# Substitutions in a minibinder against YoeB

The target is the putative mRNA interferase YoeB from the Bacteroidota/Chlorobiota group.

Target sequence: MGQYSVELAGTSKKDLQKIYKSGNKAVIKKVETLFLELSEHPYTGTGKPEPLKYLPNMWSRRLDQKNRLLYTIDEDIVTVYVVSLQGHYDDK

Starting binder sequence: SPPIPVLLVIELPKLDEKEALKEFRKEIRKFKKMVKRKGREKSSLLFIVSVKSRKIAEKIFEIVKEVFPKQKFEIYAVVVKNGKPVEIIMLSNN

Predicted starting complex, target first:
């Protein structure tokens, strides 16, 4: 357990439940890895951590090619809020 | 509506039963202190664990019931064999 509390905000609990019910083992393993990293070092790690262009306090990690984990970090209370684990569609 | 769930993630896929339960008890005590310190004693909890066997996941469920007798919780467990996930188990105290 890292020093950051991790809390499931927005749609994240529903998204997580869907992922686990799907039985997609690769995504589930990635989720486990990402949540552990978020509790320990929320700004660095796997899945290409980067802030969103238009929401500077919102961060993204890749779950796979189509799916992303979105989260915020509140350093005042040492807490990570996971907001969603849904796909981001960029239709070009 | 309920408070935002608080998450504990722990990886125990290489540990035999005795050592996995010992390590889990160590981590869950730290987690309980953090839940109390953050004022989250009314929140639901989610435990994401990777373990060597289903039996270990079931015993972890009993430990969580013991440590958090009054909080709603769920466990999402992954059984890992030879470094690969082989089974997904979802348990709740509801």
């Amino acid at each position: 357990m890292g020093q950051y509390s991790v809390e499931l905000a927005g749609t994240s609990k529903k998204d997580l439940q869907k992922i686990y019910k799907s039985g997609n083992k690769a995504v589930i393993k990635k989720v486990e890895t990402l949540f552990l990293e978020l509790s320990e070092h929320p700004y660095t790690g796997t899945g290409k951590p980067e802030p969103l262009k238009y929401l500077p306090n919102m961060w993204s990690r890749r779950l796979d090619q189509k799916n992303r984990l979105l989260y915020t970090i509140d350093e005042d209370i040492v807490t990570v809020y996971v907001v969603s684990l849904q796909g981001h569609y960029d239709d070009k | 509506s309920p408070p935002i769930p608080v998450l504990l993630v722990i990886e125990l896929p290489k540990l035999d039963e005795k050592e996995a339960l010992k390590e889990f008890r160590k981590e869950i005590r730290k987690f309980k202190k953090m839940v109390k310190r953050k004022g989250r004693e009314k929140s639901s909890l989610l435990f994401i664990v990777s373990v060597k066997s289903r039996k270990i996941a079931e015993k972890i469920f009993e430990i969580v019931k013991e440590v958090f007798p009054k909080q709603k919780f769920e466990i999402y467990a992954v059984v890992v064999k030879n470094g690969k996930p082989v089974e997904i188990i979802m348990l709740s105290n509801n």

Nothing here has been measured: all structures and effects on binding are computed predictions.

## The strands and the adjoining helix

The first mutant changes binder glutamate 74 to glycine, and predicted binding is far weaker than for the starting design. Glu74, on strand 3, forms a salt bridge with target Lys13, whereas the mutant cannot be placed reliably on the target. Glycine removes the charge and may also loosen the strand.

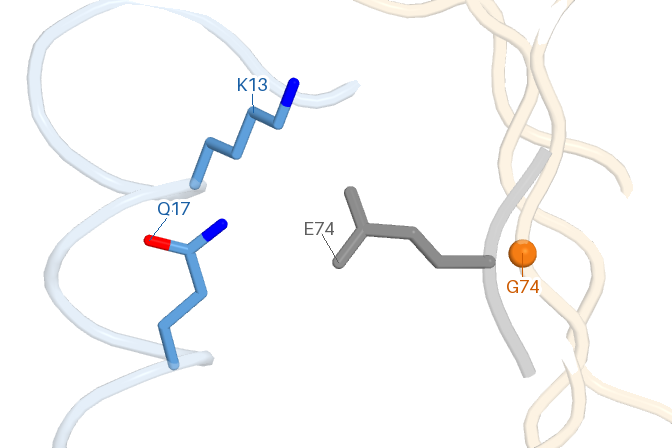
Binder glutamate 74 (gray) to glycine (orange), with target Lys13 and Gln17 in blue. The close-ups each come from a single predicted structure, whose polar contacts are dashed; the discussion ignores those that don't recur across predictions.

Changing binder leucine 8 to phenylalanine and methionine 34 to histidine is predicted to impair binding severely. Leu8 on strand 1 rests against target Met1, and Met34 on the helix against target Ser5. With rigid rings at both positions, no dependable complex emerges, though neither substitution can be blamed alone.

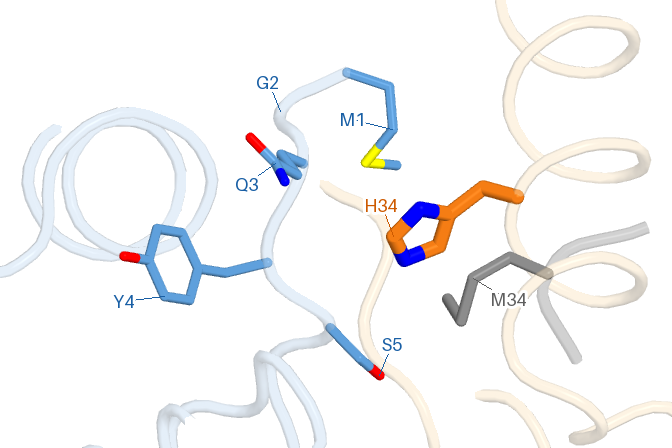
Binder methionine 34 to histidine, beside target residues Met1 to Ser5.

Binder valine 6 to tyrosine is predicted to destabilize the complex greatly. Val6 lies against target Glu7, between two binder residues that hydrogen-bond to the target's backbone. The mutant's placement is uncertain, perhaps because the large ring disturbs this strand pairing.

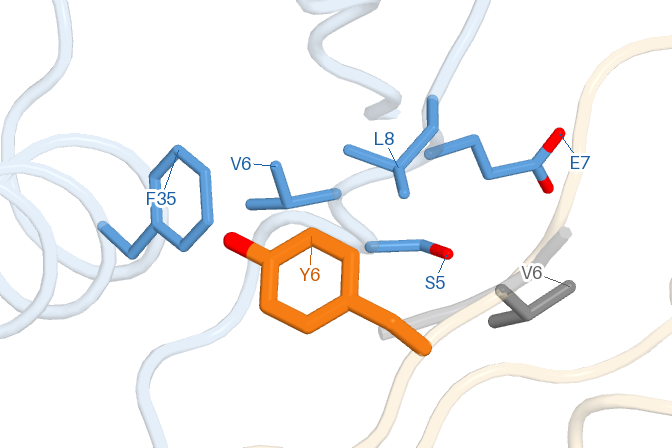
Binder valine 6 to tyrosine, with target Ser5 to Leu8 and Phe35.

With binder isoleucine 10 to histidine and leucine 46 to tyrosine, predicted binding is much weaker. Ile10 on strand 1 has no persistent target contact, while Leu46 on strand 2 meets target Leu8. No clear binding mode remains, and the more polar rings could upset either the binder's fold or the interface.

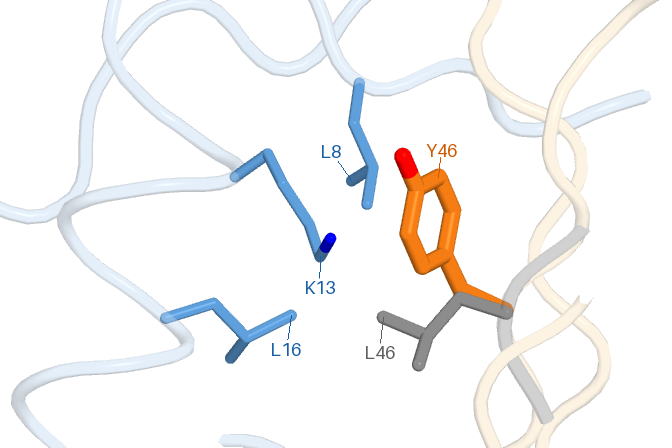
Binder leucine 46 to tyrosine, overlaid on the earlier pose, with target Leu8, Lys13 and Leu16.

Pairing binder glutamate 74 to glutamine with valine 86 to tryptophan is predicted to weaken binding sharply. Neutral glutamine cannot keep the salt bridge to target Lys13, and tryptophan adds bulk on strand 4, where Val86 only grazes target Lys25. Either could explain why the mutant has no well-defined position on the target.

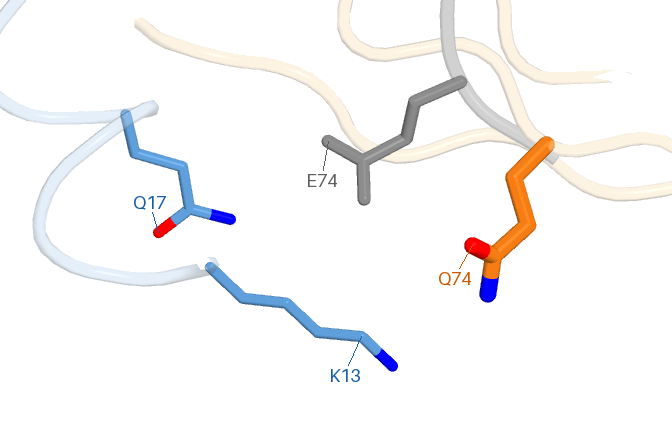
Binder glutamate 74 to glutamine, near target Lys13 and Gln17.

Binder phenylalanine 31 to alanine leaves predicted binding far weaker. Phe31 reaches from the helix to target Met1, and without its ring the modelled complex becomes unreliable. The ring may both hold the target's amino terminus and support the binder's own packing.

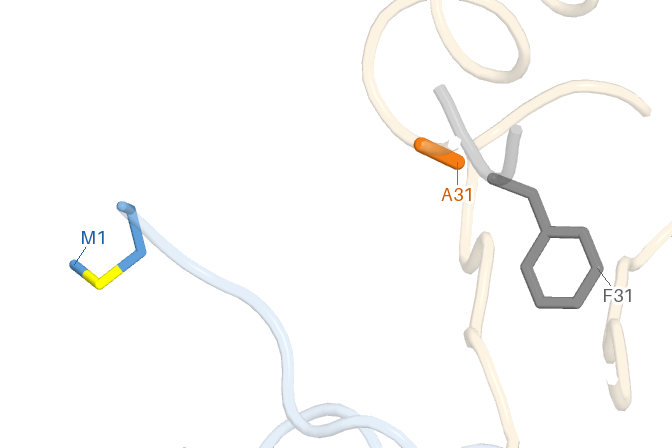
Binder phenylalanine 31 to alanine, with target Met1.

## The sheet face and its margins

Together, binder isoleucine 4 to lysine and isoleucine 48 to leucine are predicted to strengthen binding. In the opening loop, Lys4 keeps contact with target Leu8 and Ala9 but leaves Glu7. On strand 2, Leu48 keeps target Tyr20 and Phe35 but leaves Glu32. Binder Leu7 now meets target Leu8, binder Leu46 loses it, and binder Val9 reaches target Glu32. The sheet may settle more snugly, although the two contributions cannot be separated. Both substitutions are carried forward in the running best.

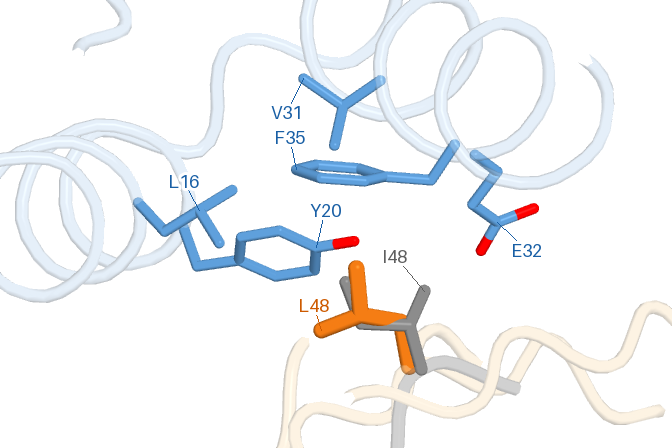
Binder isoleucine 48 to leucine, among target Leu16, Tyr20, Glu32 and Phe35.

Against this running best, binder methionine 34 to serine with tyrosine 76 to phenylalanine is predicted to impair binding greatly. Met34 here touches target Met1 and Ser5, while Tyr76 on strand 3 lies across target Leu16, Gln17 and Tyr20. The mutant lacks a convincing bound arrangement, possibly through the shortened helix side chain, the missing tyrosine hydroxyl, or both.

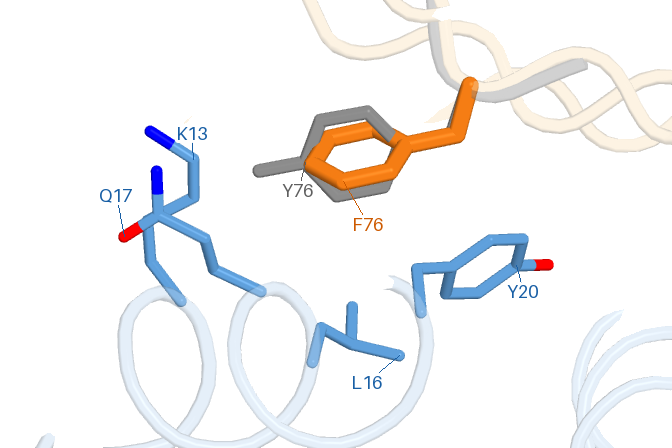
Binder tyrosine 76 to phenylalanine, overlaid on the earlier pose, with target Leu16, Gln17 and Tyr20.

Binder methionine 34 to lysine with tyrosine 76 to tryptophan also makes predicted binding much weaker. Lysine brings charge to the site beside target Met1 and Ser5, and tryptophan brings a wider ring to the target helix bearing Tyr20. Either may fit poorly, but the structure is too uncertain to say.

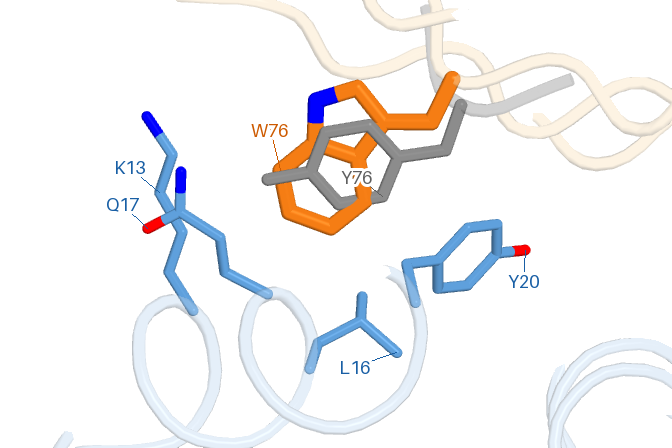
Binder tyrosine 76 to tryptophan, facing target Lys13, Leu16, Gln17 and Tyr20.

Changing binder isoleucine 88 to leucine is predicted to destabilize the complex severely. On strand 4, both side chains touch target Gly23 and Ile28, and the only contact lost is between binder Leu7 and target Leu8. Side-chain branching may matter, but the contacts do not explain so large an effect.

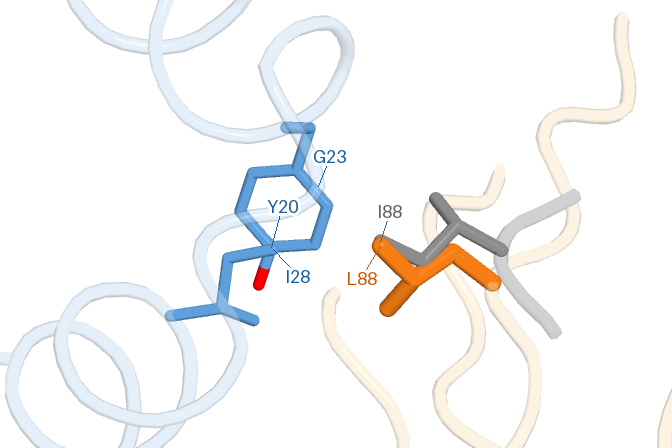
Binder isoleucine 88 to leucine, with target Tyr20, Gly23 and Ile28.

When binder leucine 7 to glutamate accompanies isoleucine 88 to leucine, predicted binding is far weaker than for the running best. Leu7 pairs its backbone with target Val6 and nestles among target Val6, Leu8 and Phe35, an unlikely home for a carboxylate. No reliable placement survives, but Leu88 is already costly alone, so the glutamate's share is unknown.

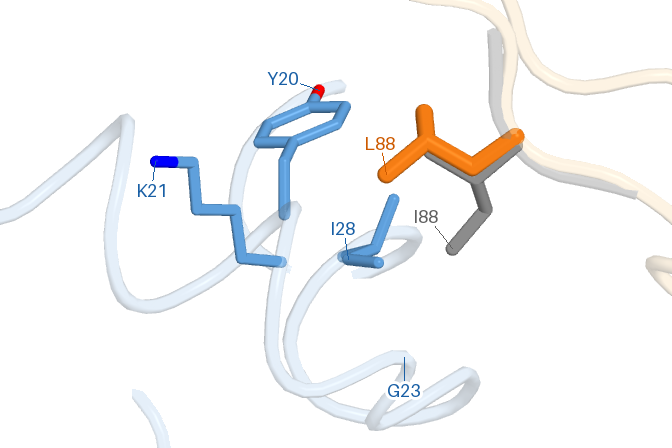
Binder isoleucine 88 to leucine, overlaid on the earlier pose, with target Tyr20, Lys21, Gly23 and Ile28.

Binder lysine 38 to isoleucine leaves predicted binding essentially unchanged, and the running best keeps lysine. From the helix, Lys38 touches target Ser5 and hydrogen-bonds to the backbone of target Ile77 and Val78. Isoleucine merely brushes target Ser5, Glu7 and Ile77, which suggests that those hydrogen bonds contribute little.

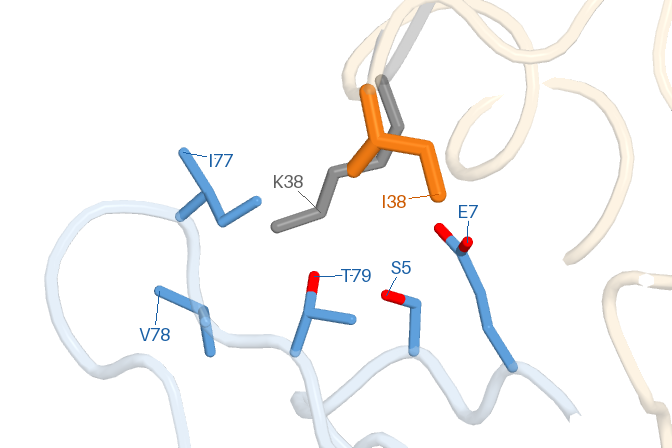
Binder lysine 38 to isoleucine, near target Ser5, Glu7, Ile77 and Val78.

The combination of binder leucine 7 to arginine and glutamate 74 to leucine is predicted to weaken binding drastically. It puts a charge at the nonpolar patch of target Val6, Leu8 and Phe35 and removes the acidic partner of target Lys13. Both are plausible reasons why no definite binding mode appears.

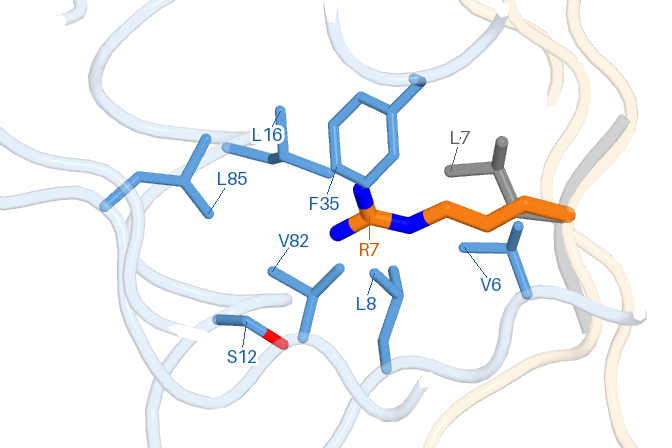
Binder leucine 7 to arginine, overlaid on the earlier pose, with target Val6, Leu8 and Phe35.

Binder lysine 38 to arginine with leucine 48 to glycine is predicted to impair binding heavily, and the mutant's position is unresolved. Arginine preserves the charge near target Ile77 and Val78, whereas glycine removes the side chain meeting target Tyr20 and Phe35. Lost packing seems the likelier cause, though it is not tested alone.

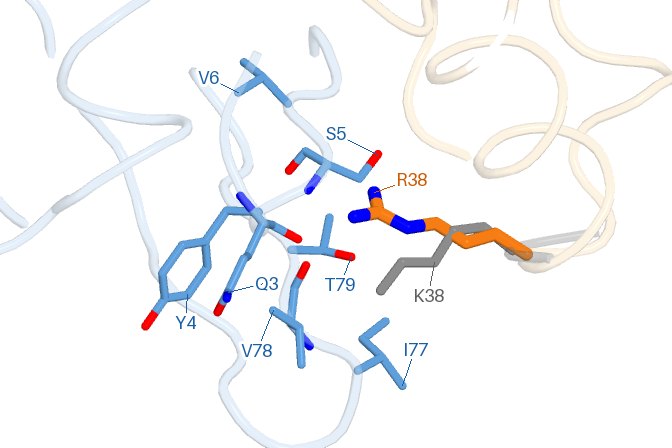
Binder lysine 38 to arginine, overlaid on the earlier pose, with target Ser5, Ile77 and Val78.

## Around target Glu32 and the binder's opening loop

With binder valine 9 to alanine, predicted binding is much weaker. Val9 on strand 1 sits against target Glu32 and Phe35, while the mutant yields no trustworthy complex. Alanine probably underfills this space, and it also favors strand structure less than valine does.

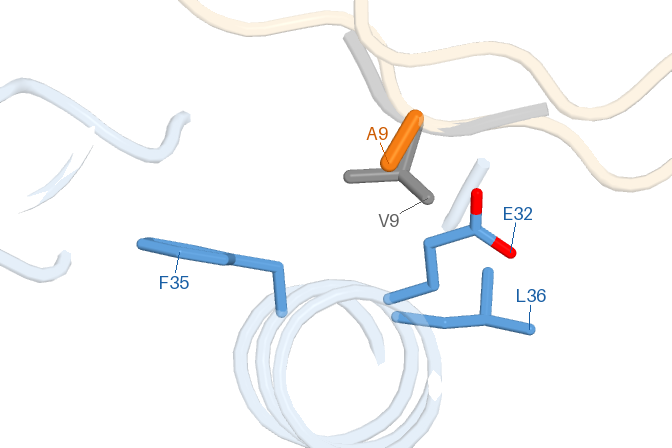
Binder valine 9 to alanine, overlaid on the earlier pose, with target Glu32, Phe35 and Leu36.

Changing binder lysine 4 to isoleucine and methionine 34 to phenylalanine is predicted to weaken binding. Ile4 regains target Glu7, Phe34 adds target Gln3 to Met1 and Ser5, and binder Val9 reaches target Leu36. However, binder Glu27 loses its hydrogen bond to the backbone of target Met1, and binder Leu7 and Ile88 lose target Leu8 and Ile28, respectively. These mixed changes do not single out either substitution.

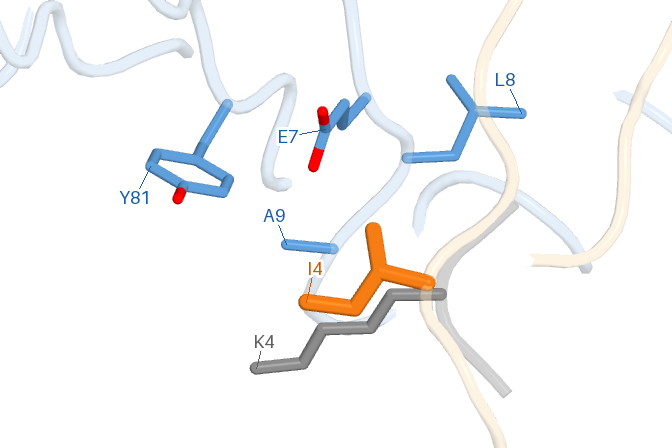
Binder lysine 4 to isoleucine, with target Glu7, Leu8, Ala9 and Tyr81.

Binder serine 50 to arginine is predicted to improve binding and joins the running best. Ser50 on strand 2 hydrogen-bonds to target Glu32, whereas arginine forms a salt bridge with it and lies against both Glu32 and Lys29. Binder Val9 gains target Leu36, while binder Leu7, Met34 and Ile88 lose target Leu8, Met1 and Ile28, respectively. The new ion pair and packing appear to outweigh these losses and the nearby like charge of target Lys29.

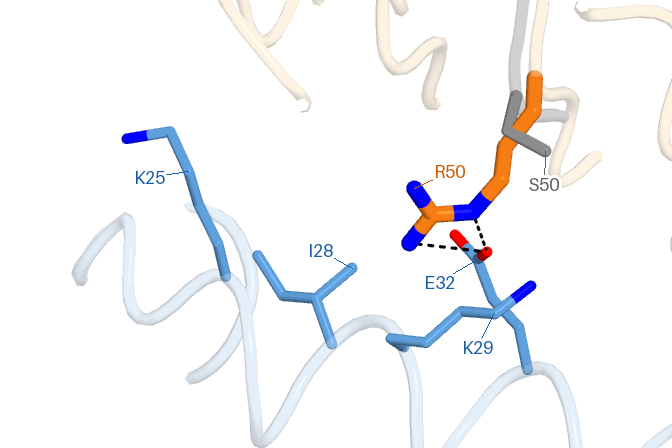
Binder serine 50 to arginine, with target Lys25, Ile28, Lys29 and Glu32.

## The interface as a whole

The overall best design carries isoleucine 4 to lysine, isoleucine 48 to leucine and serine 50 to arginine. Its interface is modelled with confidence, and its predicted binding is far stronger than that of the starting design.

Final binder sequence: SPPKPVLLVIELPKLDEKEALKEFRKEIRKFKKMVKRKGREKSSLLFLVRVKSRKIAEKIFEIVKEVFPKQKFEIYAVVVKNGKPVEIIMLSNN

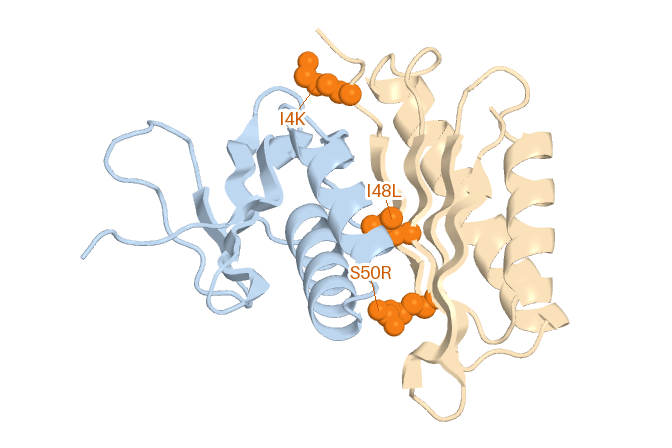
The final complex, with the target pale blue, the binder pale orange and side chains that differ from the start as orange spheres.

The predictions favor a binder that pairs the backbone of its Pro5 and Leu7 with target Leu8 and Val6 and lays a nonpolar sheet face against target Leu16, Tyr20 and Phe35. Single substitutions support valine at binder positions 6 and 9, phenylalanine at 31 and isoleucine at 88. Binder Leu7, Met34, Leu48 and Tyr76 also appear well suited, although that evidence comes only from double mutants.

Around this packing, the predictions favor complementary charges: binder Glu74 opposite target Lys13, and binder Arg50 opposite target Glu32. Binder position 38 tolerates losing its hydrogen bonds. The changes to avoid are glycine or alanine in place of the packing and salt-bridging side chains, a large ring at position 6, leucine at position 88 and, probably, a charge at position 7.